The target is an acetyltransferase (ribosomal protein N-acetylase) from the Terrabacteria group.

Target sequence: MSCVLETIRLQLRSCQIEDVQIVHMLWINDCIRYFLFDNRVISLDEAQSFVEDSLANFEQHGYGIWLVFERGNDSLVGFAGFLPSQQGTPSLIYGIHPDRWGCGYATEAASAVLNYALENLALSKVRADVDEPNVASVRVLEKLRMRRIGDAIVNGHPLIYFERSRSEESINS

Starting nanobody (VHH), numbered sequentially along the chain: QLQLVESGGGLVQAGGSMRLSCAASRNITFYEVGWHRQAPGKQRELVAKINLTTPYYADSVKGRFTISRDNTKNTVYLQMNSLKVEDTAVYYCAAYRGLYAEAYWGQGTQVTVSS

A model of the two together, with the target as the first chain:
């Protein structure tokens, strides 16, 4: 099932099996893979496995991975979305192609998927993890009003965990 | 989402052998998978793990236990030989994949080694 979100400047659409090459090219970019895959160059088959997971997640949960395009010219900007977790709280992920940095696109794309998850899917909360040295992503999560809830070292990498709940003060009666 | 189900536990005499299985609900080719155990009153500890190619074993089991995987069956195995009473624990299957912050865990299977 295709899922489309729009912002002032962006169109986000759920990735499809036809997008595997686009997803692979985006995810092997040096700047993106550095934190996303611990600098590992994933194979086309591995990228396909993530797209297949995303298709199943959209069917089961209503969320997955969106590709992010600029409105009007359909230029690829990046990706944003959620990964499911075993305890049921999905984890926010996003990345912007380095040619499009400095324009506020990360915050805009991540805000769109976050609002969709909390408002349209009515999820009680979402989480995110970010490598501690990834200062830009920490700033994006703070702009999204996500609260730092902890940290850990995972496979030698310091991670910071953030969370945002669908709070009572946002309820209209 | 990925689900893991362990089987093959039970009661075994010291010096005996047992094989644990962990069935995954999806393709686990791109996962690092492993076995942990928790004895009563103790913290969960790594027993063995395997990424795409390389196994690792805790010192306490090296030479006695063998981890393997069959990606065509989405299954991970732990062959346990020369079992000791101190191997008594609940054994958990775990799977980790780079985009995910946390490992997926099975519910565990009890292994009891009697003297």
């Amino acid at each position: 099932m295709s899922c489309v979100l729009e912002t002032i400047r962006l169109q986000l659409r759920s990735c499809q099996i036809e997008d595997v090459q686009i997803v692979h090219m985006l995810w092997i970019n040096d700047c993106i893979r550095y934190f996303l895959f611990d600098n590992r160059v994933i194979s086309l088959d591995e990228a396909q496995s993530f797209v297949e997971d995303s298709l199943a997640n959209f069917e089961q949960h209503g969320y997955g991975i969106w590709l992010v395009f600029e409105r009007g010219n359909d230029s690829l900007v990046g990706f944003a979305g959620f990964l499911p977790s075993q305890q049921g709280t999905p984890s926010l992920i996003y990345g912007i192609h380095p040619d499009r940095w400095g324009c506020g696109y990360a915050t805009e794309a991540a805000s769109a998927v976050l609002n969709y998850a909390l408002e349209n899917l009515a999820l009680s909360k979402v989480r995110a993890d970010v490598d501690e040295p990834n200062v830009a992503s920490v700033r994006v999560l703070e702009k999204l009003r996500m609260r730092r809830i902890g940290d850990a070292i995972v496979n030698g990498h310091p991670l910071i965990y953030f969370e945002r709940s669908r709070s009572e003060e946002s309820i209209n009666s | 989402q990925l689900q893991l189900v362990e089987s093959g536990g039970g009661l075994v005499q010291a010096g005996g052998s047992m094989r644990l299985s962990c069935a995954a609900s999806r393709n686990i080719t791109f996962y690092e998978v492993g076995w942990h155990r928790q004895a009563p009153g103790k913290q969960r500890e790594l027993v063995a793990k395997i990424n795409l190619t390389t196994p690792y074993y805790a010192d306490s089991v090296k030479g006695r236990f063998t981890i393997s995987r069959d990606n065509t069956k989405n299954t991970v195995y732990l062959q346990m030989n020369s079992l000791k009473v101190e191997d008594t624990a609940v054994y958990y299957c775990a799977a980790y994949r780079g985009l995910y912050a946390e490992a997926y865990w099975g519910q565990g299977t009890q292994v009891t080694v009697s003297s």

All structures and binding outcomes here come from computation, and none has been measured.

The Leu99 to Tyr mutant of the binder is predicted to lose affinity. In the starting design, this CDR3 leucine rests against Leu36 on a target helix, a simple contact between greasy side chains. With tyrosine there, the nanobody cannot be placed on the target with confidence. A longer, rigid side chain with a polar tip may fit this spot poorly, but there are no reliable new contacts to confirm that. The starting design remains the current lead.

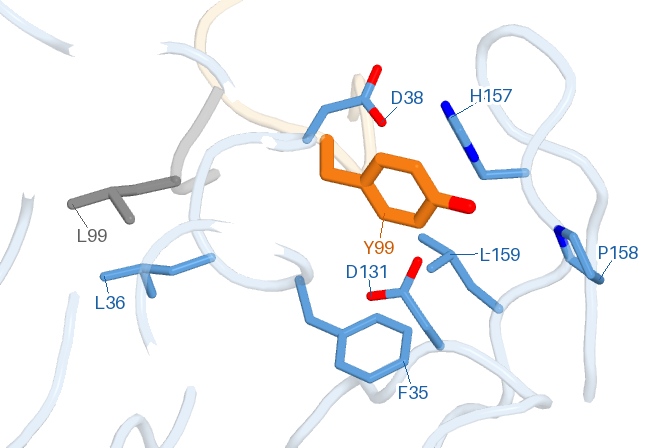
Leu99 to Tyr, laid onto the earlier pose near target Phe35, Leu36, Asp38 and His157, with the old side chain in gray, the new one in orange and target residues in blue. Here and below, any dashes link polar atoms that lie close in one sampled model; only those that persist from model to model count as bonds in the text.

With Asn51 to Tyr, the binder likely ranks above the current lead. The asparagine, in CDR2, has no consistent partner on the target. Tyrosine reaches far enough to lie against the target's loop residue Arg40 and to hydrogen bond with both Arg40 and Glu46. An aromatic ring is a good partner for arginine's flat guanidinium group, so the gain plausibly comes from putting an idle position to work. Tyr51 is carried forward.

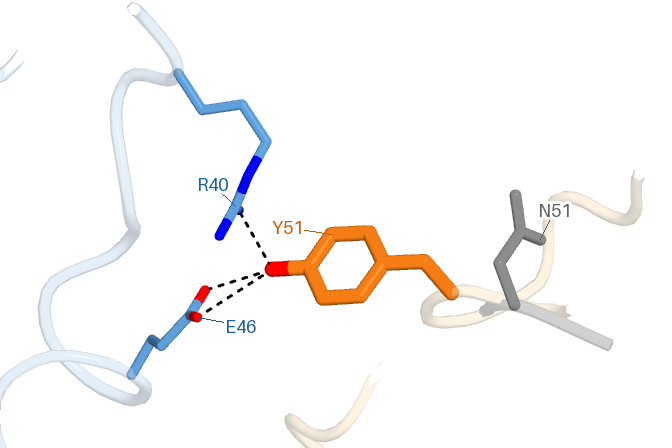
Asn51 to Tyr beside target Arg40 and Glu46.

Changing Arg97 to Leu is expected to leave the nanobody a weaker binder. This CDR3 arginine works along a target helix, hydrogen bonding to Ser49, leaning on Ser49 and Phe50, and forming a salt bridge with Asp53. Leucine keeps only the Phe50 contact. The binder's Leu99 picks up target Ile93, but that apparently cannot repay the lost polar interactions, so Arg97 stays.

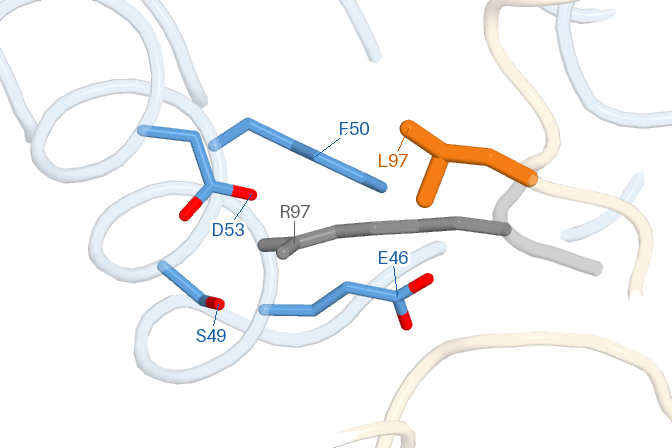
Arg97 to Leu with target Glu46, Ser49, Phe50 and Asp53.

The next mutant modeled combines Tyr51 to Ala with Tyr100 to Phe, and it appears to impair binding severely. Alanine removes the ring and hydroxyl that engage target Arg40 and Glu46. Phenylalanine takes just the hydroxyl from CDR3 residue 100, which sits against target Leu83. No dependable binding geometry emerges. Losing Tyr51 is the natural suspect given its earlier benefit, though the pairing prevents separating the effects. Neither replacement is kept.

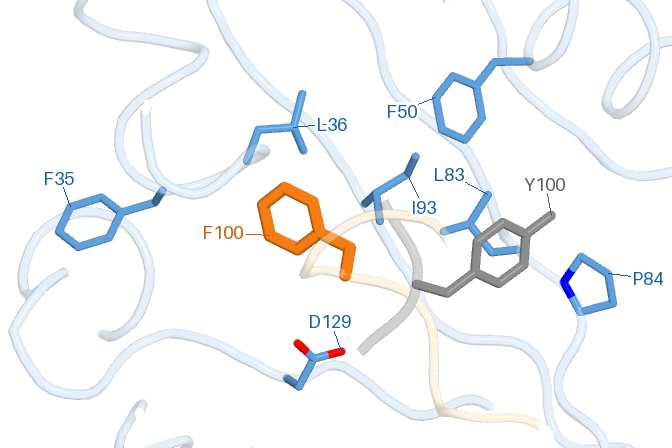
Tyr100 to Phe, laid onto the earlier pose among target Leu36, Phe50, Leu83 and Ile93.

The Tyr51 to Trp mutant is predicted to keep about the same affinity. Tryptophan still lies against target Arg40 but gives up the hydrogen bonds to Arg40 and Glu46. Elsewhere, the backbone of binder Gln1 gains a hydrogen bond to target Gln60, binder Tyr31 gains one to target Asp53, and binder Leu99 loses touch with target Trp27. Aromatic contact with Arg40 may be what matters most at position 51, or those other shifts may compensate. The current lead keeps tyrosine.

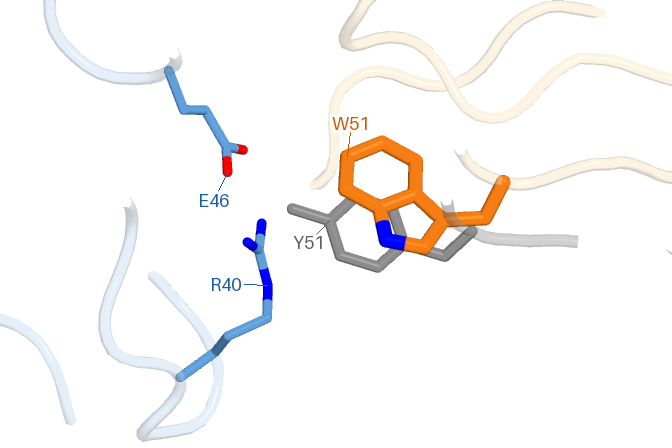
Tyr51 to Trp next to target Arg40 and Glu46.

With Leu99 to Trp and Tyr100 to Met, the binder likely ranks far below the current lead. In the lead, Leu99 nestles among the target's Trp27, Leu36, Phe37 and Phe50, while Tyr100 covers target Leu83. The mutant's placement is too uncertain to read contacts from. Tryptophan could be too bulky for that hydrophobic cluster, and losing the ring at position 100 could add to the cost. Both are dropped.

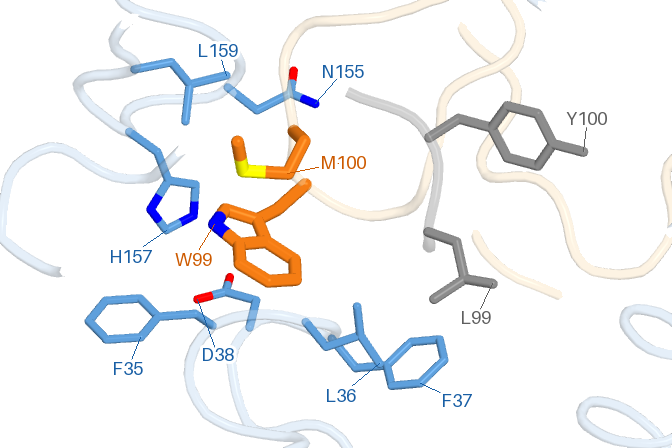
Leu99 to Trp and Tyr100 to Met, overlaid on the earlier pose near target Phe35, Leu36, Phe37 and Asp38.

Changing Phe30 to Thr is expected to make the nanobody a weaker binder. The CDR1 phenylalanine spreads across Asp45, Glu46 and Ser49 on a target helix, a reminder that polar residues also offer surface for a ring. Threonine yields no trustworthy complex. Its short side chain, branched close to the backbone, may be unable to cover that surface or reach a polar partner. Phe30 stays.

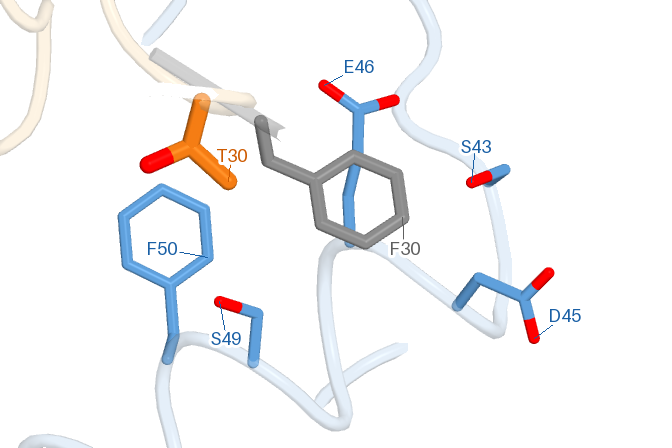
Phe30 to Thr alongside target Asp45, Glu46 and Ser49.

Modeled together, Tyr96 to Arg and Tyr104 to Glu appear to impair binding greatly. Both sit in CDR3, where Tyr96 only grazes target Asn155, while Tyr104 hydrogen bonds to the backbone of target Pro84 and rests on Gln86. The mutant has no convincing docked arrangement. Glutamate lacks the ring and cannot normally donate a hydrogen bond, which could explain part of the loss, but the arginine may contribute too. The current lead is unchanged.

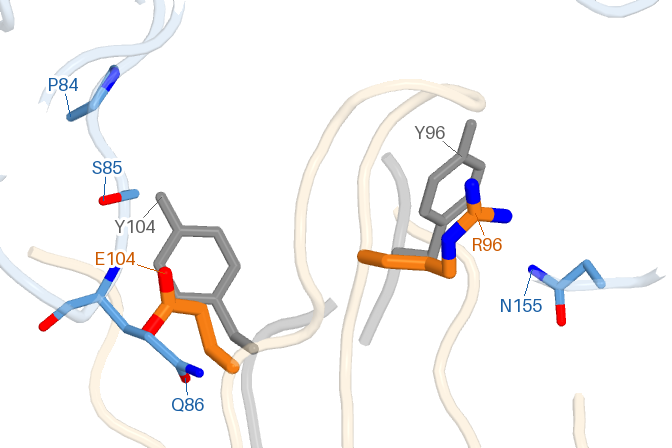
Tyr104 to Glu and Tyr96 to Arg with target Pro84, Ser85, Gln86 and Asn155.

The mutant carrying Leu99 to Val and Ala101 to Phe is predicted to lose much of its affinity. Valine shortens the side chain that reaches the target's hydrophobic cluster, while phenylalanine puts a large nonpolar ring where CDR3's Ala101 meets target Asp129. Underfilling the cluster and crowding an acidic residue are both reasonable explanations, but without a reliable complex they remain guesses. Neither replacement goes forward.

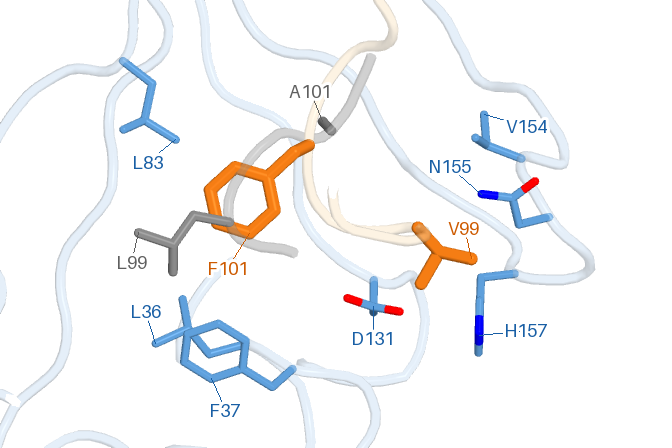
Leu99 to Val and Ala101 to Phe, laid onto the earlier pose near target Leu36, Phe37, Leu83 and Asp131.

With Phe30 to Tyr, the binder likely ranks below the current lead. Tyrosine lies over target Asp45, Glu46 and Ser49 just as phenylalanine does, and its hydroxyl gains no hydrogen bond to the target. The contacts do not explain the drop, and phenylalanine is retained.

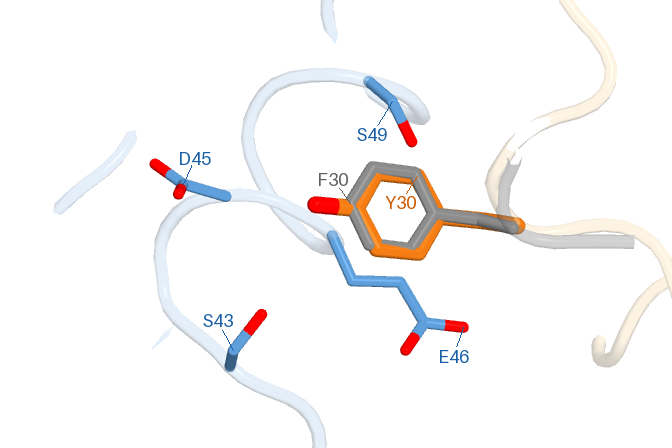
Phe30 to Tyr beside target Ser43, Asp45, Glu46 and Ser49.

Changing Phe30 to Asn is expected to leave an about equally good binder. Asparagine loses target Asp45, stays against Glu46 and adds a hydrogen bond to Ser49. Farther off, binder Tyr96 settles against target Val154 and Asn155, and binder Tyr100 against target Phe50. Meanwhile, the hydrogen bonds from binder Tyr104 and Trp105 to target Pro84 and Gln86 disappear. A well-placed polar group seems able to stand in for the ring, perhaps helped by those shifts, but the current lead keeps Phe30.

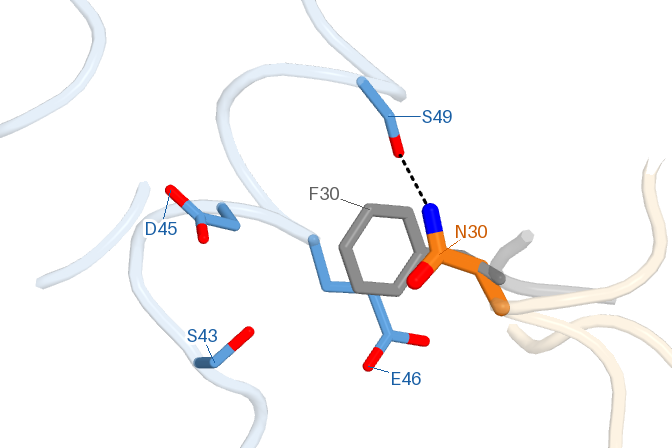
Phe30 to Asn near target Ser43, Asp45, Glu46 and Ser49.

The pair modeled next is Phe30 to Ile with Arg97 to Lys, and it appears to impair binding. Both original residues grip the target helix that carries Asp45 through Asp53, and the mutant's position on the target is uncertain. Isoleucine branches near the backbone as threonine does. Lysine keeps the charge but lacks arginine's broad hydrogen-bonding head, which may be needed to engage target Ser49 and Asp53 together. Either could be responsible, and neither is kept.

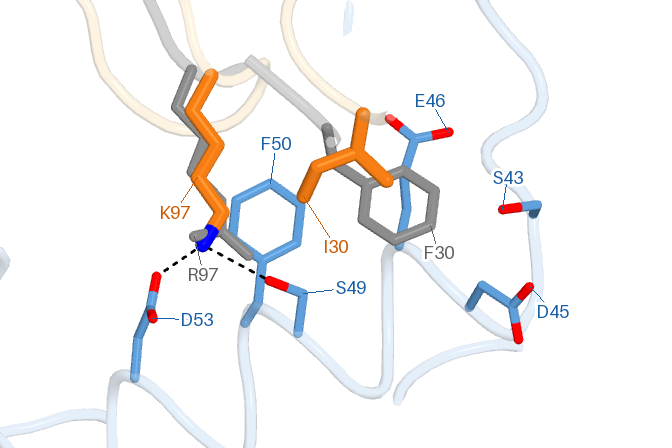
Arg97 to Lys and Phe30 to Ile with target Asp45, Glu46, Ser49, Phe50 and Asp53.

The Tyr104 to Trp mutant roughly keeps its computed affinity. The hydrogen bond to the backbone of target Pro84 goes, while the larger ring spreads along Pro84, Ser85 and Gln86. Broader contact with this loop seems to balance the lost bond. With no clear gain, Tyr104 stays.

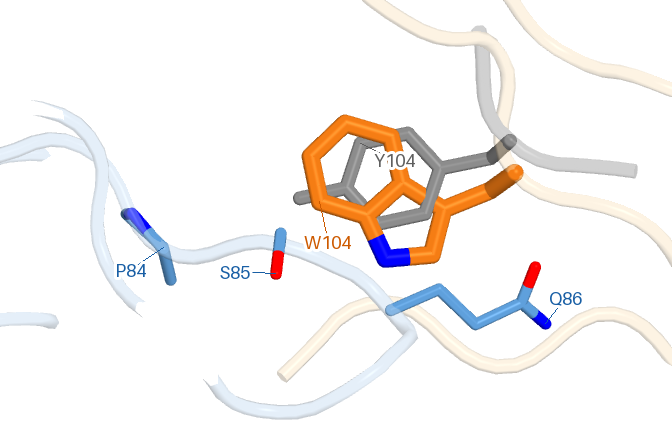
Tyr104 to Trp against target Pro84, Ser85 and Gln86.

With Tyr96 to Asn, the binder likely ranks alongside the current lead. Either side chain only brushes target Asn155, and binder Tyr51 adds some contact with target Glu46. The ring at position 96 therefore seems to contribute little in this background, although tolerance of a neutral asparagine does not clear the arginine tried earlier. Tyr96 is retained.

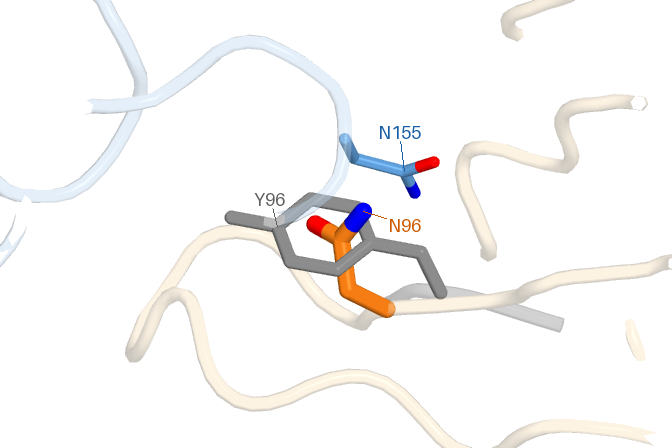
Tyr96 to Asn beside target Asn155.

Changing Leu99 to Phe and Tyr100 to Leu is expected to give a comparable binder. Phe99 keeps the contacts with target Trp27, Leu36, Phe37 and Phe50 and extends to the strand residues Leu83 and Ile93. Leu100 gives up target Leu83 and makes only glancing contact with Asp129. A gain at one position may offset a loss at the other. The cluster can evidently hold a plain aromatic ring in this pairing, so bulk alone is an incomplete explanation for the Tyr99 result. The current lead stands.

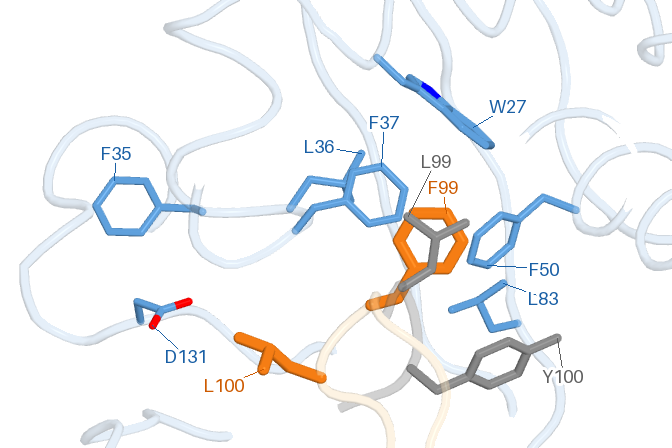
Leu99 to Phe and Tyr100 to Leu among target Trp27, Leu36, Phe37, Phe50 and Leu83.

Here the model carries Gly98 to Tyr and Leu99 to Gln, and binding appears essentially unaffected. Gly98, in CDR3, only skims target Leu36, Phe37, Arg40 and Phe50. Tyr98 presses against target Leu36, Phe37, Phe50 and Leu83, taking over much of Leu99's job. Gln99 instead lies against target Asp38 and hydrogen bonds to His157. This suggests that the hydrophobic cluster can be covered from either binder position. The pair is not adopted.

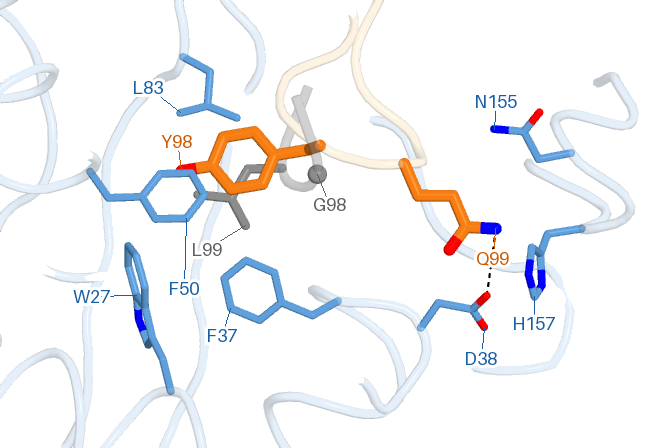
Leu99 to Gln and Gly98 to Tyr, with the old binder laid onto the new pose, near target Phe37, Asp38, Phe50, Leu83 and His157.

The Gly98 to Ala mutant is predicted to gain a great deal of affinity. The added methyl turns glycine's faint touch into firm contact with target Phe37. Binder Glu32 also forms a salt bridge with target Arg40, and binder Tyr96 closes onto target Val154 and Asn155, while binder Tyr104 and Trp105 lose their hydrogen bonds to target Pro84 and Gln86. Alanine restricts the backbone more than glycine does, so it may steady CDR3 as well as fill a small gap. Ala98 joins Tyr51 in the current lead.

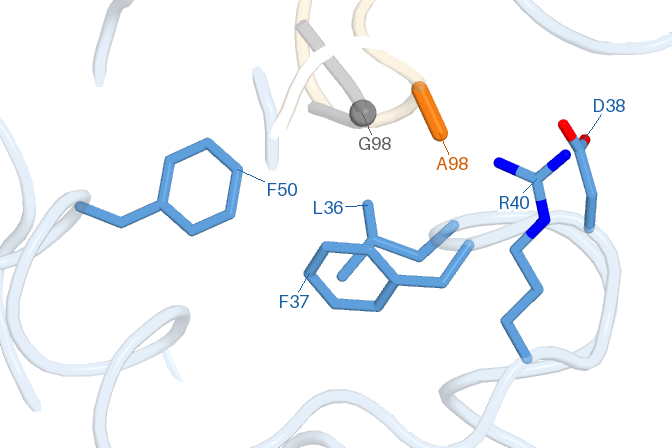
Gly98 to Ala with target Leu36, Phe37, Asp38, Arg40 and Phe50.

With Leu99 to Met and Ala101 to Lys, the binder likely ranks above the current lead. Flexible methionine keeps leucine's contacts with target Trp27, Leu36, Phe37, Phe50 and Leu83, reaches Ile93, and makes a backbone-to-backbone hydrogen bond with Leu36. Ala101 hardly engages target Asp129, Val154 and Leu159. Lysine runs along Asp129, forms salt bridges with target Asp38 and Asp131, and hydrogen bonds to the backbone of Phe35. Binder Tyr96 also gains a hydrogen bond to target Asp38. Fuller hydrophobic contact and matched charges could both help, and neither replacement is tested alone. Both are kept.

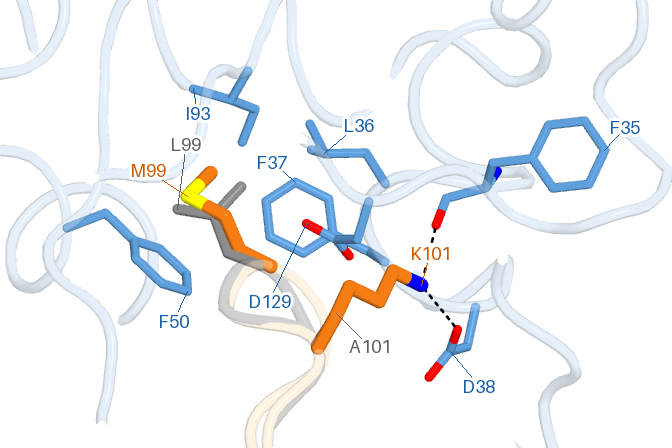
Leu99 to Met and Ala101 to Lys among target Phe35, Leu36, Asp38, Phe50, Ile93 and Asp129.

The best design overall carries Asn51 to Tyr, Gly98 to Ala, Leu99 to Met and Ala101 to Lys. It is predicted to bind far better than the starting nanobody, and its interface is modeled with confidence.

Final sequence: QLQLVESGGGLVQAGGSMRLSCAASRNITFYEVGWHRQAPGKQRELVAKIYLTTPYYADSVKGRFTISRDNTKNTVYLQMNSLKVEDTAVYYCAAYRAMYKEAYWGQGTQVTVSS

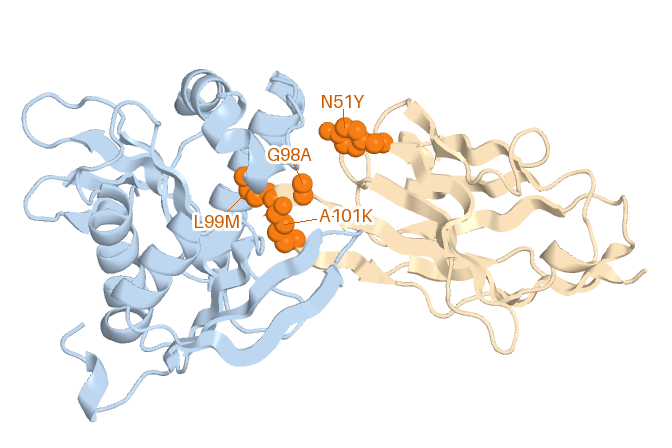
The whole final complex, with the target in pale blue, the binder in pale orange and the side chains that differ from the start as orange spheres.

For this target, the predictions favor a CDR3 that covers the hydrophobic cluster and places positive charges against the acidic residues on either side. On the binder, that means a small alanine at 98 against target Phe37, a nonpolar residue such as methionine at 99, and Tyr100 over target Phe50 and Leu83. Binder Arg97 pairs with target Asp53, and Lys101, favored together with Met99, pairs with target Asp38 and Asp131. Around that core, the models favor tyrosine or tryptophan at 51 against target Arg40, phenylalanine or asparagine at 30 by target Glu46 and Ser49, and an aromatic ring at 104 by target Gln86.

The predictions argue against leucine at binder position 97, threonine or tyrosine at 30, and tyrosine at 99. Ile30, Ala51, Arg96, Lys97, Trp99, Val99, Phe100, Met100, Phe101 and Glu104 also deserve caution in the binder, although each is seen only in a double mutant and cannot be blamed alone.